# Side-chain changes in an antibody Fv directed at 14-3-3 protein epsilon

An arginine projects from a helix of the target, 14-3-3 protein epsilon, into the light-chain loops of an antibody Fv, where it meets an aromatic ring, an aspartate and the backbone. The structures and outcomes described here reflect how a structure prediction model sees this interface, and none comes from an experiment.

Target sequence: MADREHFVYQAKLAEQAERYDEMVESMKSVAGKDVELTVEERNLLSVAYKNVIGARRASWRIISSIEQKEESKGGEDKLKMIREYRQTSNKRWVLICRFLS

Starting design: VH: DVQLQESGPSLVKPSQTLSLTCSVTGDIDEYDEWSWIRKFPGNRLEYMGYVDSMGLAEYNPSLKSRISITRDTSKNQYYLDLNSVTTEDTATYYCANRELDYWGQGTLVTVSA VL: DIVLTQSPATLSVTPGNSVSLSCRASQSVDVFLHWYQQKSHESPRLLIKYIKKLESGIPSRFSGSGSGTDFTLSINSVETEDFGMYFCQQGQTDIHTFGGGTKLEIK

The predicted pose of the binder on its target:
């Protein structure tokens, strides 16, 4: 099985399993610098990124809610942990977005 | 700090497409997301939609696929197209970031025969 | 859709007095309730984010309170520059919504 066809099938499995982070990783292996994607591959990549973006927005809202509530309590140690978690999550998001550009 | 400026025609005839450009400068990157908002006569605000960092958009259902929001990241320009306008689309149109803490000055668009 | 209902529609006040503006959401918006001021011929200006977090440069006479579905913007000792429109906005959903606004005017 060609490596490209292998990763496309992995992306389809990940889509069916609703593992969109894994779907993105599989499609990154299909796409490289100067790669012409088929219509199917471009659609799979688009679906994967759209779902990752949606999940990231939901995660951002959850963390923002926790942060604002903890700020009201004055929980300085927990706030530090919350902000560190957000920064780590942002780094992963930046890496995903760089691939598409 | 971020600066946004709307540009486009101030008068559009019914049934035509309203096309506006948002030009953005300042402390921005390719991961920022951008919104269009309008204010009707009578001071009602409507969030129209946004375009994300990948060029995907989501729209207010009230606009029923008449709307298109797109981006040209290389120019830091973001576009609003609103098809088949009527006099009810007369409003001041604003662009803003996704979080709505930076707004353009707004541009009044009148839809009239 | 999350509907935000602001009351009253118009509030007449003598400078120096205090006022409260109400915003009620049709369902919970968690902490994602923000307040804007818009004066004539100006763009909306963010006053308060996350219910009660005062934005930089906004006078301390402004404050926000509430939770879940019921929110209040308070202005202690209204000044002449405070007259204009006030809007609440929810960010709980990807497509934001605004309240209908409260016009604050001189009595």

Binder residues are marked heavy or light, and all others belong to the target. Numbering runs sequentially along each chain and follows no antibody scheme. Each variant makes one change to the working design, the best design up to that point, and is compared with it.

## Heavy Leu56 to Tyr

Heavy Leu56, in CDR-H2, only grazes target Lys50. Replacing it with tyrosine is expected to leave affinity about the same. The ring rests against Tyr49, while heavy Met54 loses its contact with Ile53, so gain and loss may cancel. Leucine stays.

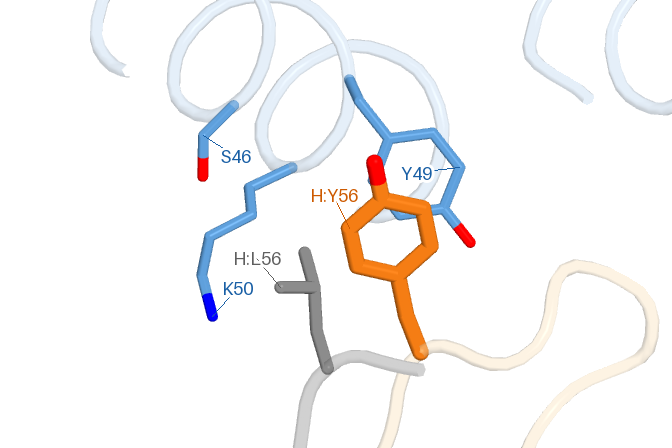
Heavy Leu56 to Tyr, with the old side chain in gray, the new one in orange, and target Ser46, Tyr49 and Lys50 in blue. Dashes in these pictures mark polar contacts in a single prediction; the description keeps to bonds found in a majority of the models.

## Light Lys53 to Leu

Light Lys53, in CDR-L2, forms a salt bridge with target Glu71. Leucine here is expected to reduce affinity sharply, and the change is dropped. The variant cannot be placed reliably on the target, so its contacts are unknown. An uncharged side chain cannot pair with glutamate, which suggests that the bridge helps hold the light chain in position.

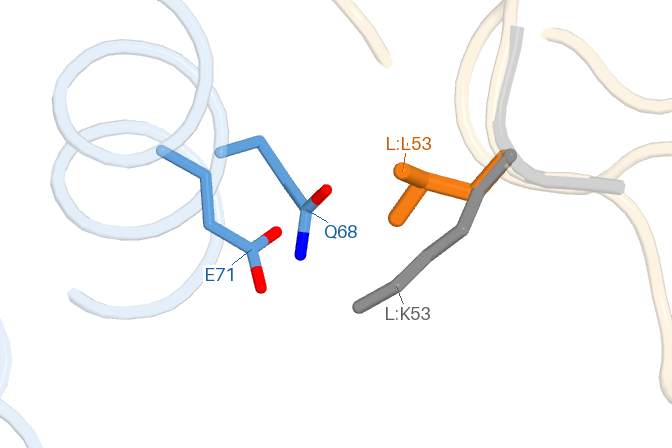
Light Lys53 to Leu beside target Gln68 and Glu71, with the variant laid onto the working design's pose.

## Heavy Arg98 to Thr

In CDR-H3, heavy Arg98 holds a positive charge near target Arg57 and Arg61, which are also positive. Changing it to threonine makes little difference to expected affinity. Threonine finds no lasting contact with the target, and removing the like charge is apparently not enough by itself. The working design is unchanged.

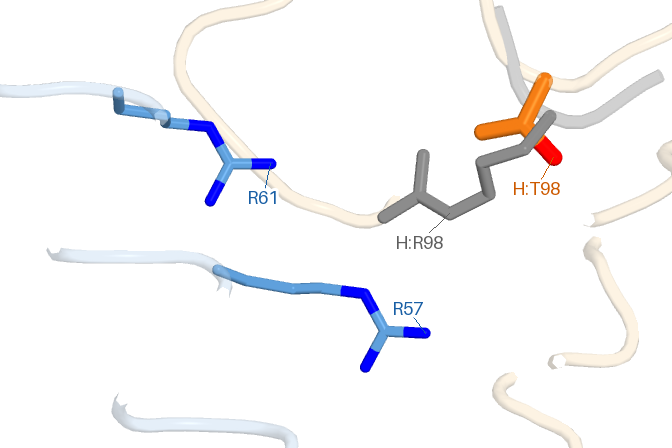
Heavy Arg98 to Thr, shown with target Arg57 and Arg61.

## Light Val31 to Leu

Light Val31, in CDR-L1, lies against target Ser65, Gln68 and Lys69. With leucine in its place, a large reduction in affinity is expected, and valine is retained. No dependable binding arrangement emerges. Leucine is longer and branches farther from the backbone, so it may not fit where the loop meets the helix.

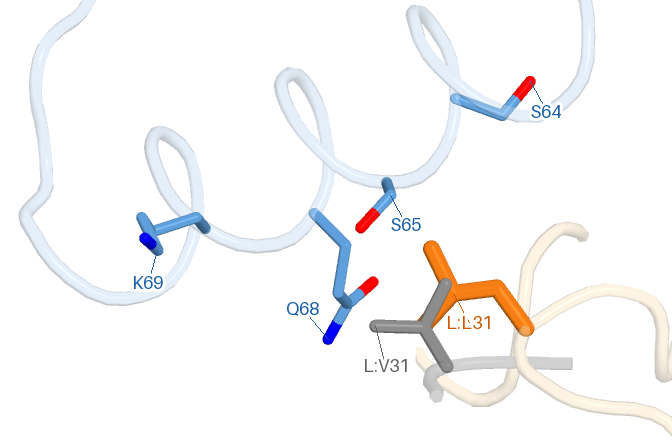
Light Val31 to Leu, shown with target Ser64, Ser65, Gln68 and Lys69.

## Heavy Tyr31 to Thr

Heavy Tyr31, in CDR-H1, contacts target Val94, Cys97 and Arg98. The change to threonine is expected to enhance affinity and enters the working design. Threonine sits against Trp93, Val94 and Cys97. Elsewhere, heavy Glu30 now reaches target Arg98, and heavy Leu56 reaches Tyr49. The smaller side chain probably lets the heavy-chain loops settle more closely around this largely nonpolar patch.

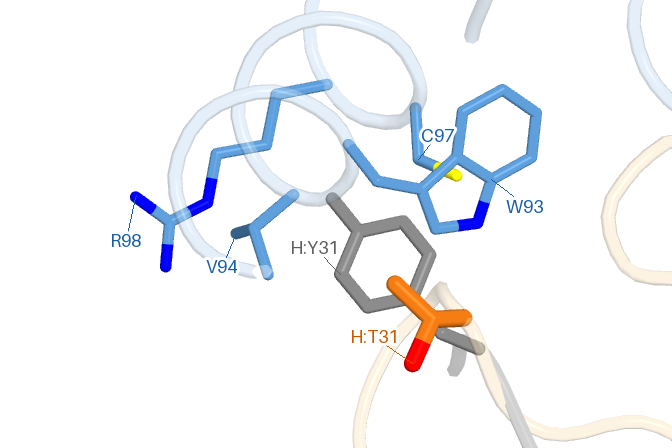
Heavy Tyr31 to Thr beside target Trp93, Val94, Cys97 and Arg98.

## Light Asp94 to Thr

Light Asp94, in CDR-L3, makes a salt bridge with target Arg61. Threonine at this position is expected to reduce affinity. It merely brushes Arg57, and the lost charge pair is the likely cost. Light Lys53 is also no longer near the like charge of target Arg83, but any relief seems too small to compensate. Aspartate is kept.

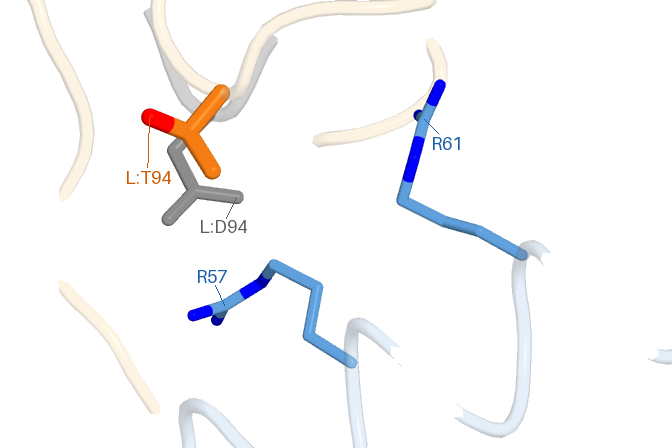
Light Asp94 to Thr, shown with target Arg57 and Arg61.

## Light Asp94 to Asn

The same aspartate, paired with target Arg61, now becomes asparagine, its neutral counterpart. Affinity is expected to hold roughly steady. Asparagine forms a hydrogen bond with Arg61, which may stand in for the salt bridge in this setting, although heavy Tyr50 loses its hydrogen bond to Arg57. The change is not adopted.

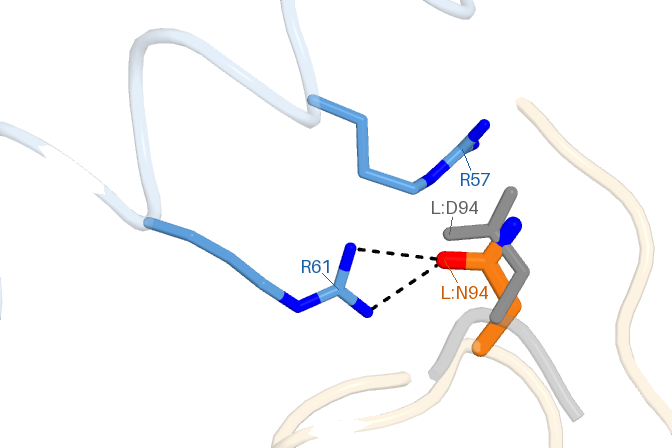
Light Asp94 to Asn beside target Arg57 and Arg61.

## Heavy Arg98 to Met

Heavy Arg98 still lies near the positive charges of target Arg57 and Arg61. Substituting methionine is expected to enhance affinity, and this variant becomes the working design. Methionine makes only glancing contact with Arg57, so direct contacts explain little. Relief of repulsion probably contributes, yet threonine also removes the charge and brings no gain. Methionine may better fill the space that arginine leaves, though the two substitutions are made in different working designs.

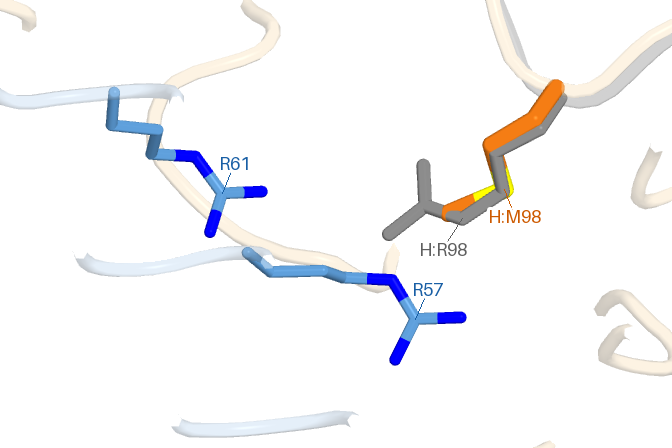
Heavy Arg98 to Met, shown with target Arg57 and Arg61.

## Light Val31 to Ile

Isoleucine adds a carbon to light Val31, which touches target Ser65, Gln68 and Lys69, and preserves its branching next to the backbone. The expected result is reduced affinity, so valine remains. The new side chain contacts Ser64, Ser65 and Gln68 but not Lys69, and neighboring light Phe32 loses touch with Ser65. Together with the leucine variant, this suggests a space with little room for anything larger than valine.

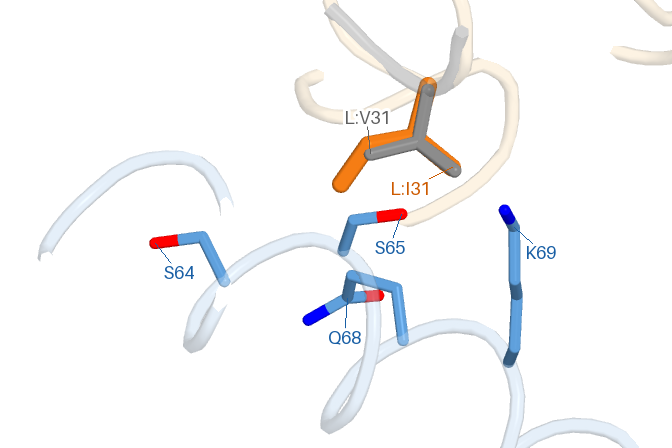
Light Val31 to Ile beside target Ser64, Ser65, Gln68 and Lys69.

## Light Phe32 to Leu

The ring of light Phe32, in CDR-L1, lies across target Arg61, Ser64 and Ser65. Exchanging it for leucine is expected to reduce affinity greatly. The variant's position on the target is too uncertain for contacts to be assigned. Leucine is hydrophobic too, but plausibly lacks the broad, flat face that suits packing against an arginine. The change is discarded.

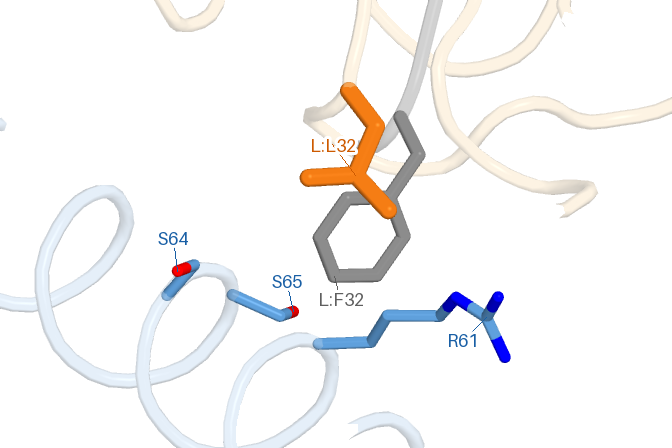
Light Phe32 to Leu, shown with target Arg61, Ser64 and Ser65.

## Light Phe32 to Arg

Arginine next replaces the same ring over target Arg61, Ser64 and Ser65. A steep reduction in affinity is expected, and phenylalanine stays. The new arginine lies against Arg61 and donates a hydrogen bond to its backbone, but also brings like charges together. Repulsion and the missing aromatic surface probably outweigh that bond.

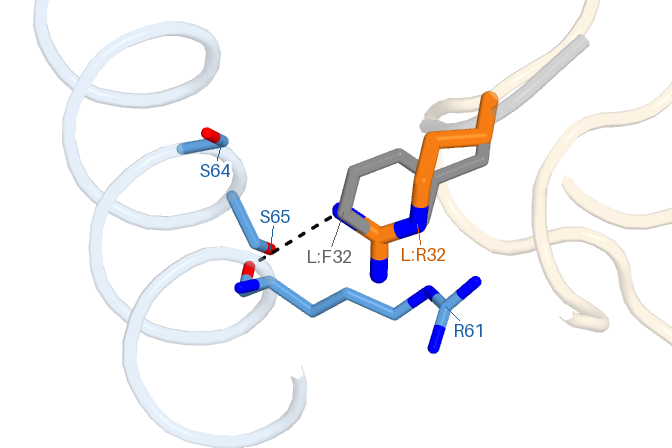
Light Phe32 to Arg beside target Arg61, Ser64 and Ser65.

## Light Gly91 to Asp

Light Gly91, in CDR-L3, uses its backbone to form a hydrogen bond with target Arg61. Introducing aspartate is expected to have no appreciable effect on affinity. The backbone bond persists and the carboxylate forms no salt bridge, which may be why the added negative charge brings nothing. Glycine is retained.

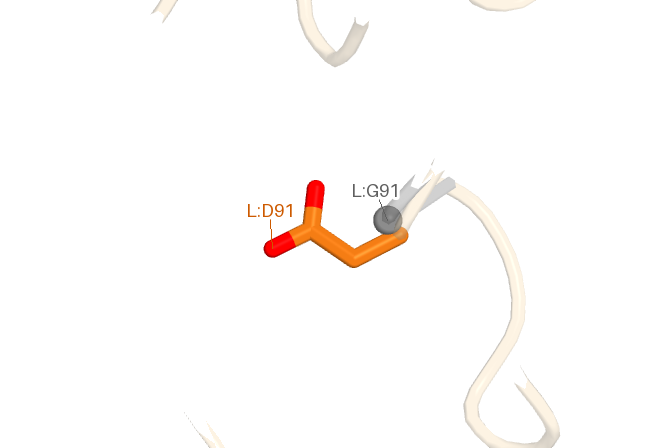
Light Gly91 to Asp, with no target residue near enough to be drawn.

## Light Asp94 to Asn alongside heavy Met98

In the working design, which now carries heavy Met98, light Asp94 forms salt bridges with target Arg57 as well as Arg61. This time the change to asparagine is expected to reduce affinity, and it is set aside. The amide hydrogen bonds to Arg61, while heavy Tyr50 loses its bond to Arg57 and light Phe32 its contact with Ser65. The negative charge probably matters more once it also serves Arg57, so a substitution tolerated in one design can be costly in another.

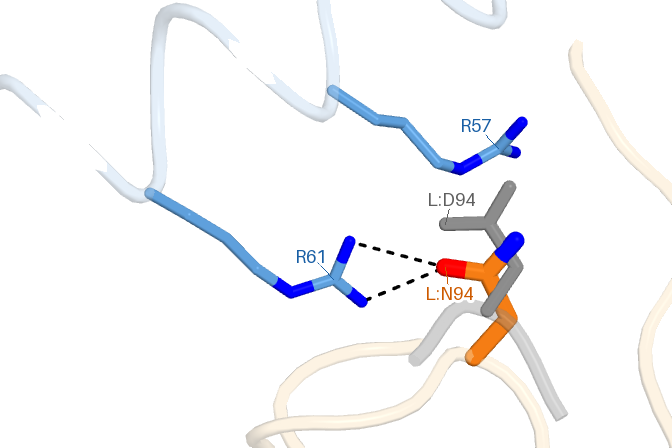
Light Asp94 to Asn in the design carrying heavy Met98, shown with target Arg57 and Arg61.

## Light Asp94 to Gln

Glutamine puts a longer neutral amide where light Asp94 pairs with target Arg57 and Arg61. It too is expected to reduce affinity. The side chain leans on Arg57 and forms a hydrogen bond with Arg61, but these contacts appear to be a poor substitute for charge pairing. Aspartate remains in place.

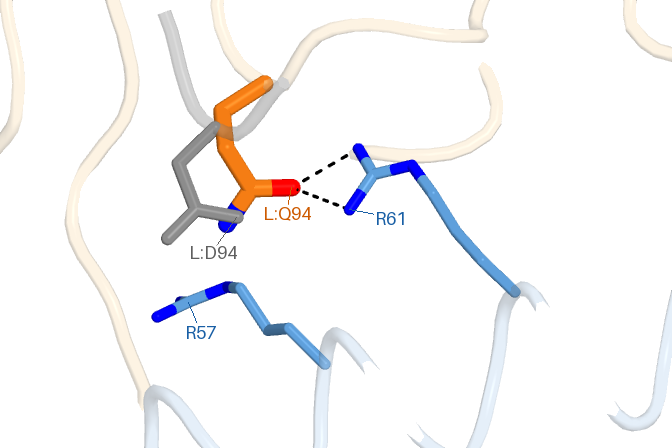
Light Asp94 to Gln beside target Arg57 and Arg61.

## Heavy Met54 to Phe

Heavy Met54, in CDR-H2, rests among target Tyr49, Ile53, Leu100 and Ser101. With phenylalanine here, enhanced affinity is expected, and the change is carried forward. The ring keeps Tyr49, Ile53 and Leu100, gives up Ser101, and reaches Trp93 and Cys97. A rigid aromatic group likely fills this hydrophobic patch more fully than flexible methionine. Elsewhere, heavy Leu56 gains contact with Ser46 and light Asp94 packs against Arg57, while light Phe32 loses Ser65.

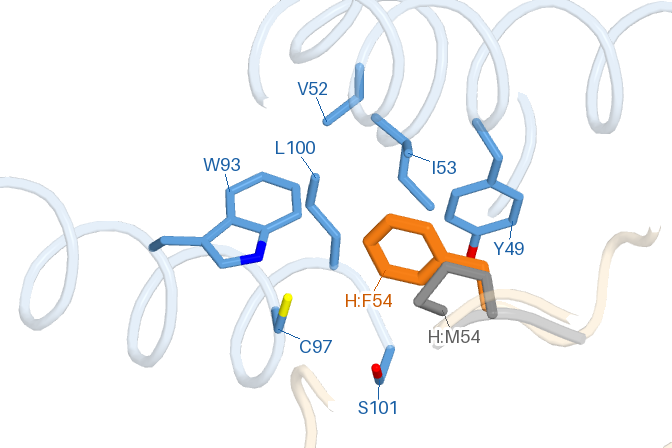
Heavy Met54 to Phe among target Tyr49, Val52, Ile53, Trp93, Cys97, Leu100 and Ser101.

## Light Gly91 to Gln

Light Gly91, whose backbone bonds to target Arg61, becomes glutamine. Expected affinity is essentially unchanged, and the working design keeps glycine. The backbone bond survives, glutamine touches Trp60, and light Phe32 regains Ser65, although the added contacts bring no evident benefit. As with aspartate, the position seems to act mainly through its backbone.

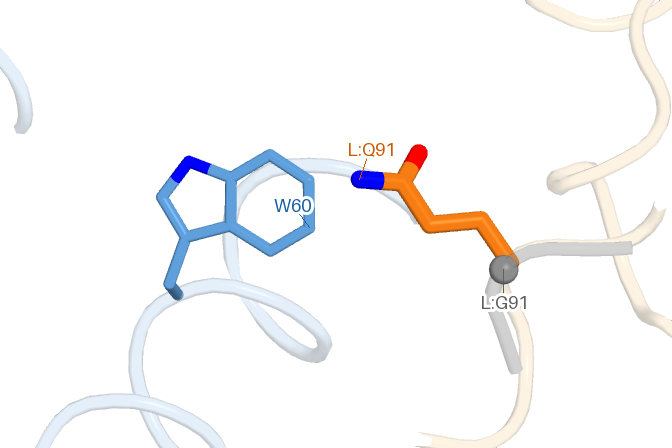
Light Gly91 to Gln, shown with target Trp60.

## Heavy Thr31 to Tyr

Heavy Thr31, which contacts target Trp93, Val94 and Cys97, is returned to the original tyrosine. The reversal is expected to reduce affinity substantially, so threonine is kept. Tyrosine touches only Cys97. Heavy Glu30 loses its packing and salt bridge with target Arg98, and heavy Leu56 parts from Tyr49. The penalty is more pronounced than the earlier gain from threonine, perhaps because heavy Phe54 now lies against Trp93 and Cys97 and leaves less room for another ring.

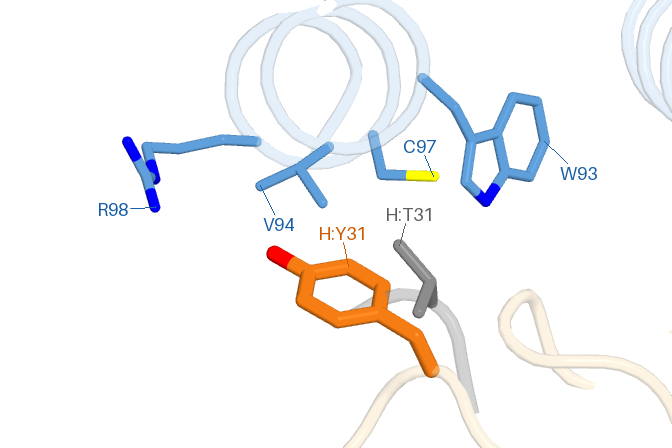
Heavy Thr31 to Tyr beside target Trp93, Val94, Cys97 and Arg98.

## The design with heavy Thr31, Phe54 and Met98

The best design overall combines heavy Tyr31 to Thr, heavy Met54 to Phe and heavy Arg98 to Met with the original light chain. Together these changes are expected to enhance affinity greatly over the starting design, and the interface is predicted with moderate confidence.

Final design: VH: DVQLQESGPSLVKPSQTLSLTCSVTGDIDETDEWSWIRKFPGNRLEYMGYVDSFGLAEYNPSLKSRISITRDTSKNQYYLDLNSVTTEDTATYYCANMELDYWGQGTLVTVSA VL: DIVLTQSPATLSVTPGNSVSLSCRASQSVDVFLHWYQQKSHESPRLLIKYIKKLESGIPSRFSGSGSGTDFTLSINSVETEDFGMYFCQQGQTDIHTFGGGTKLEIK

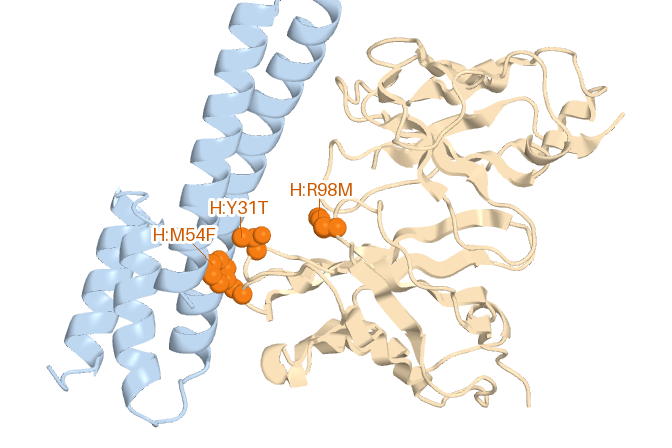
The whole final complex, with the target in pale blue, the binder in pale orange, and side chains that differ from the start as orange spheres.

## What the target wants from a binder

On the hydrophobic patch formed by target Tyr49, Ile53, Trp93, Cys97 and Leu100, the predictions favor an aromatic ring at heavy position 54 and a compact side chain, such as threonine, at heavy position 31. This arrangement is flanked by salt bridges from heavy Glu30 to target Arg98 and from heavy Glu58 to target Lys50, neither of which is tested directly.

Around target Arg57 and Arg61, they favor acidic side chains placed to form salt bridges, as light Asp94 and the untested heavy Glu33 are, together with neutral methionine at heavy position 98. Light position 91 bonds through its backbone and accepts aspartate or glutamine without benefit. Along the rest of that helix, they favor the flat ring of light Phe32, the small branched side chain of light Val31, and the positive charge of light Lys53 opposite target Glu71.

The changes to avoid, on these predictions, are tyrosine at heavy position 31, extra bulk at light position 31, an aliphatic or positive replacement for light Phe32, and loss of the charge on light Lys53 or light Asp94.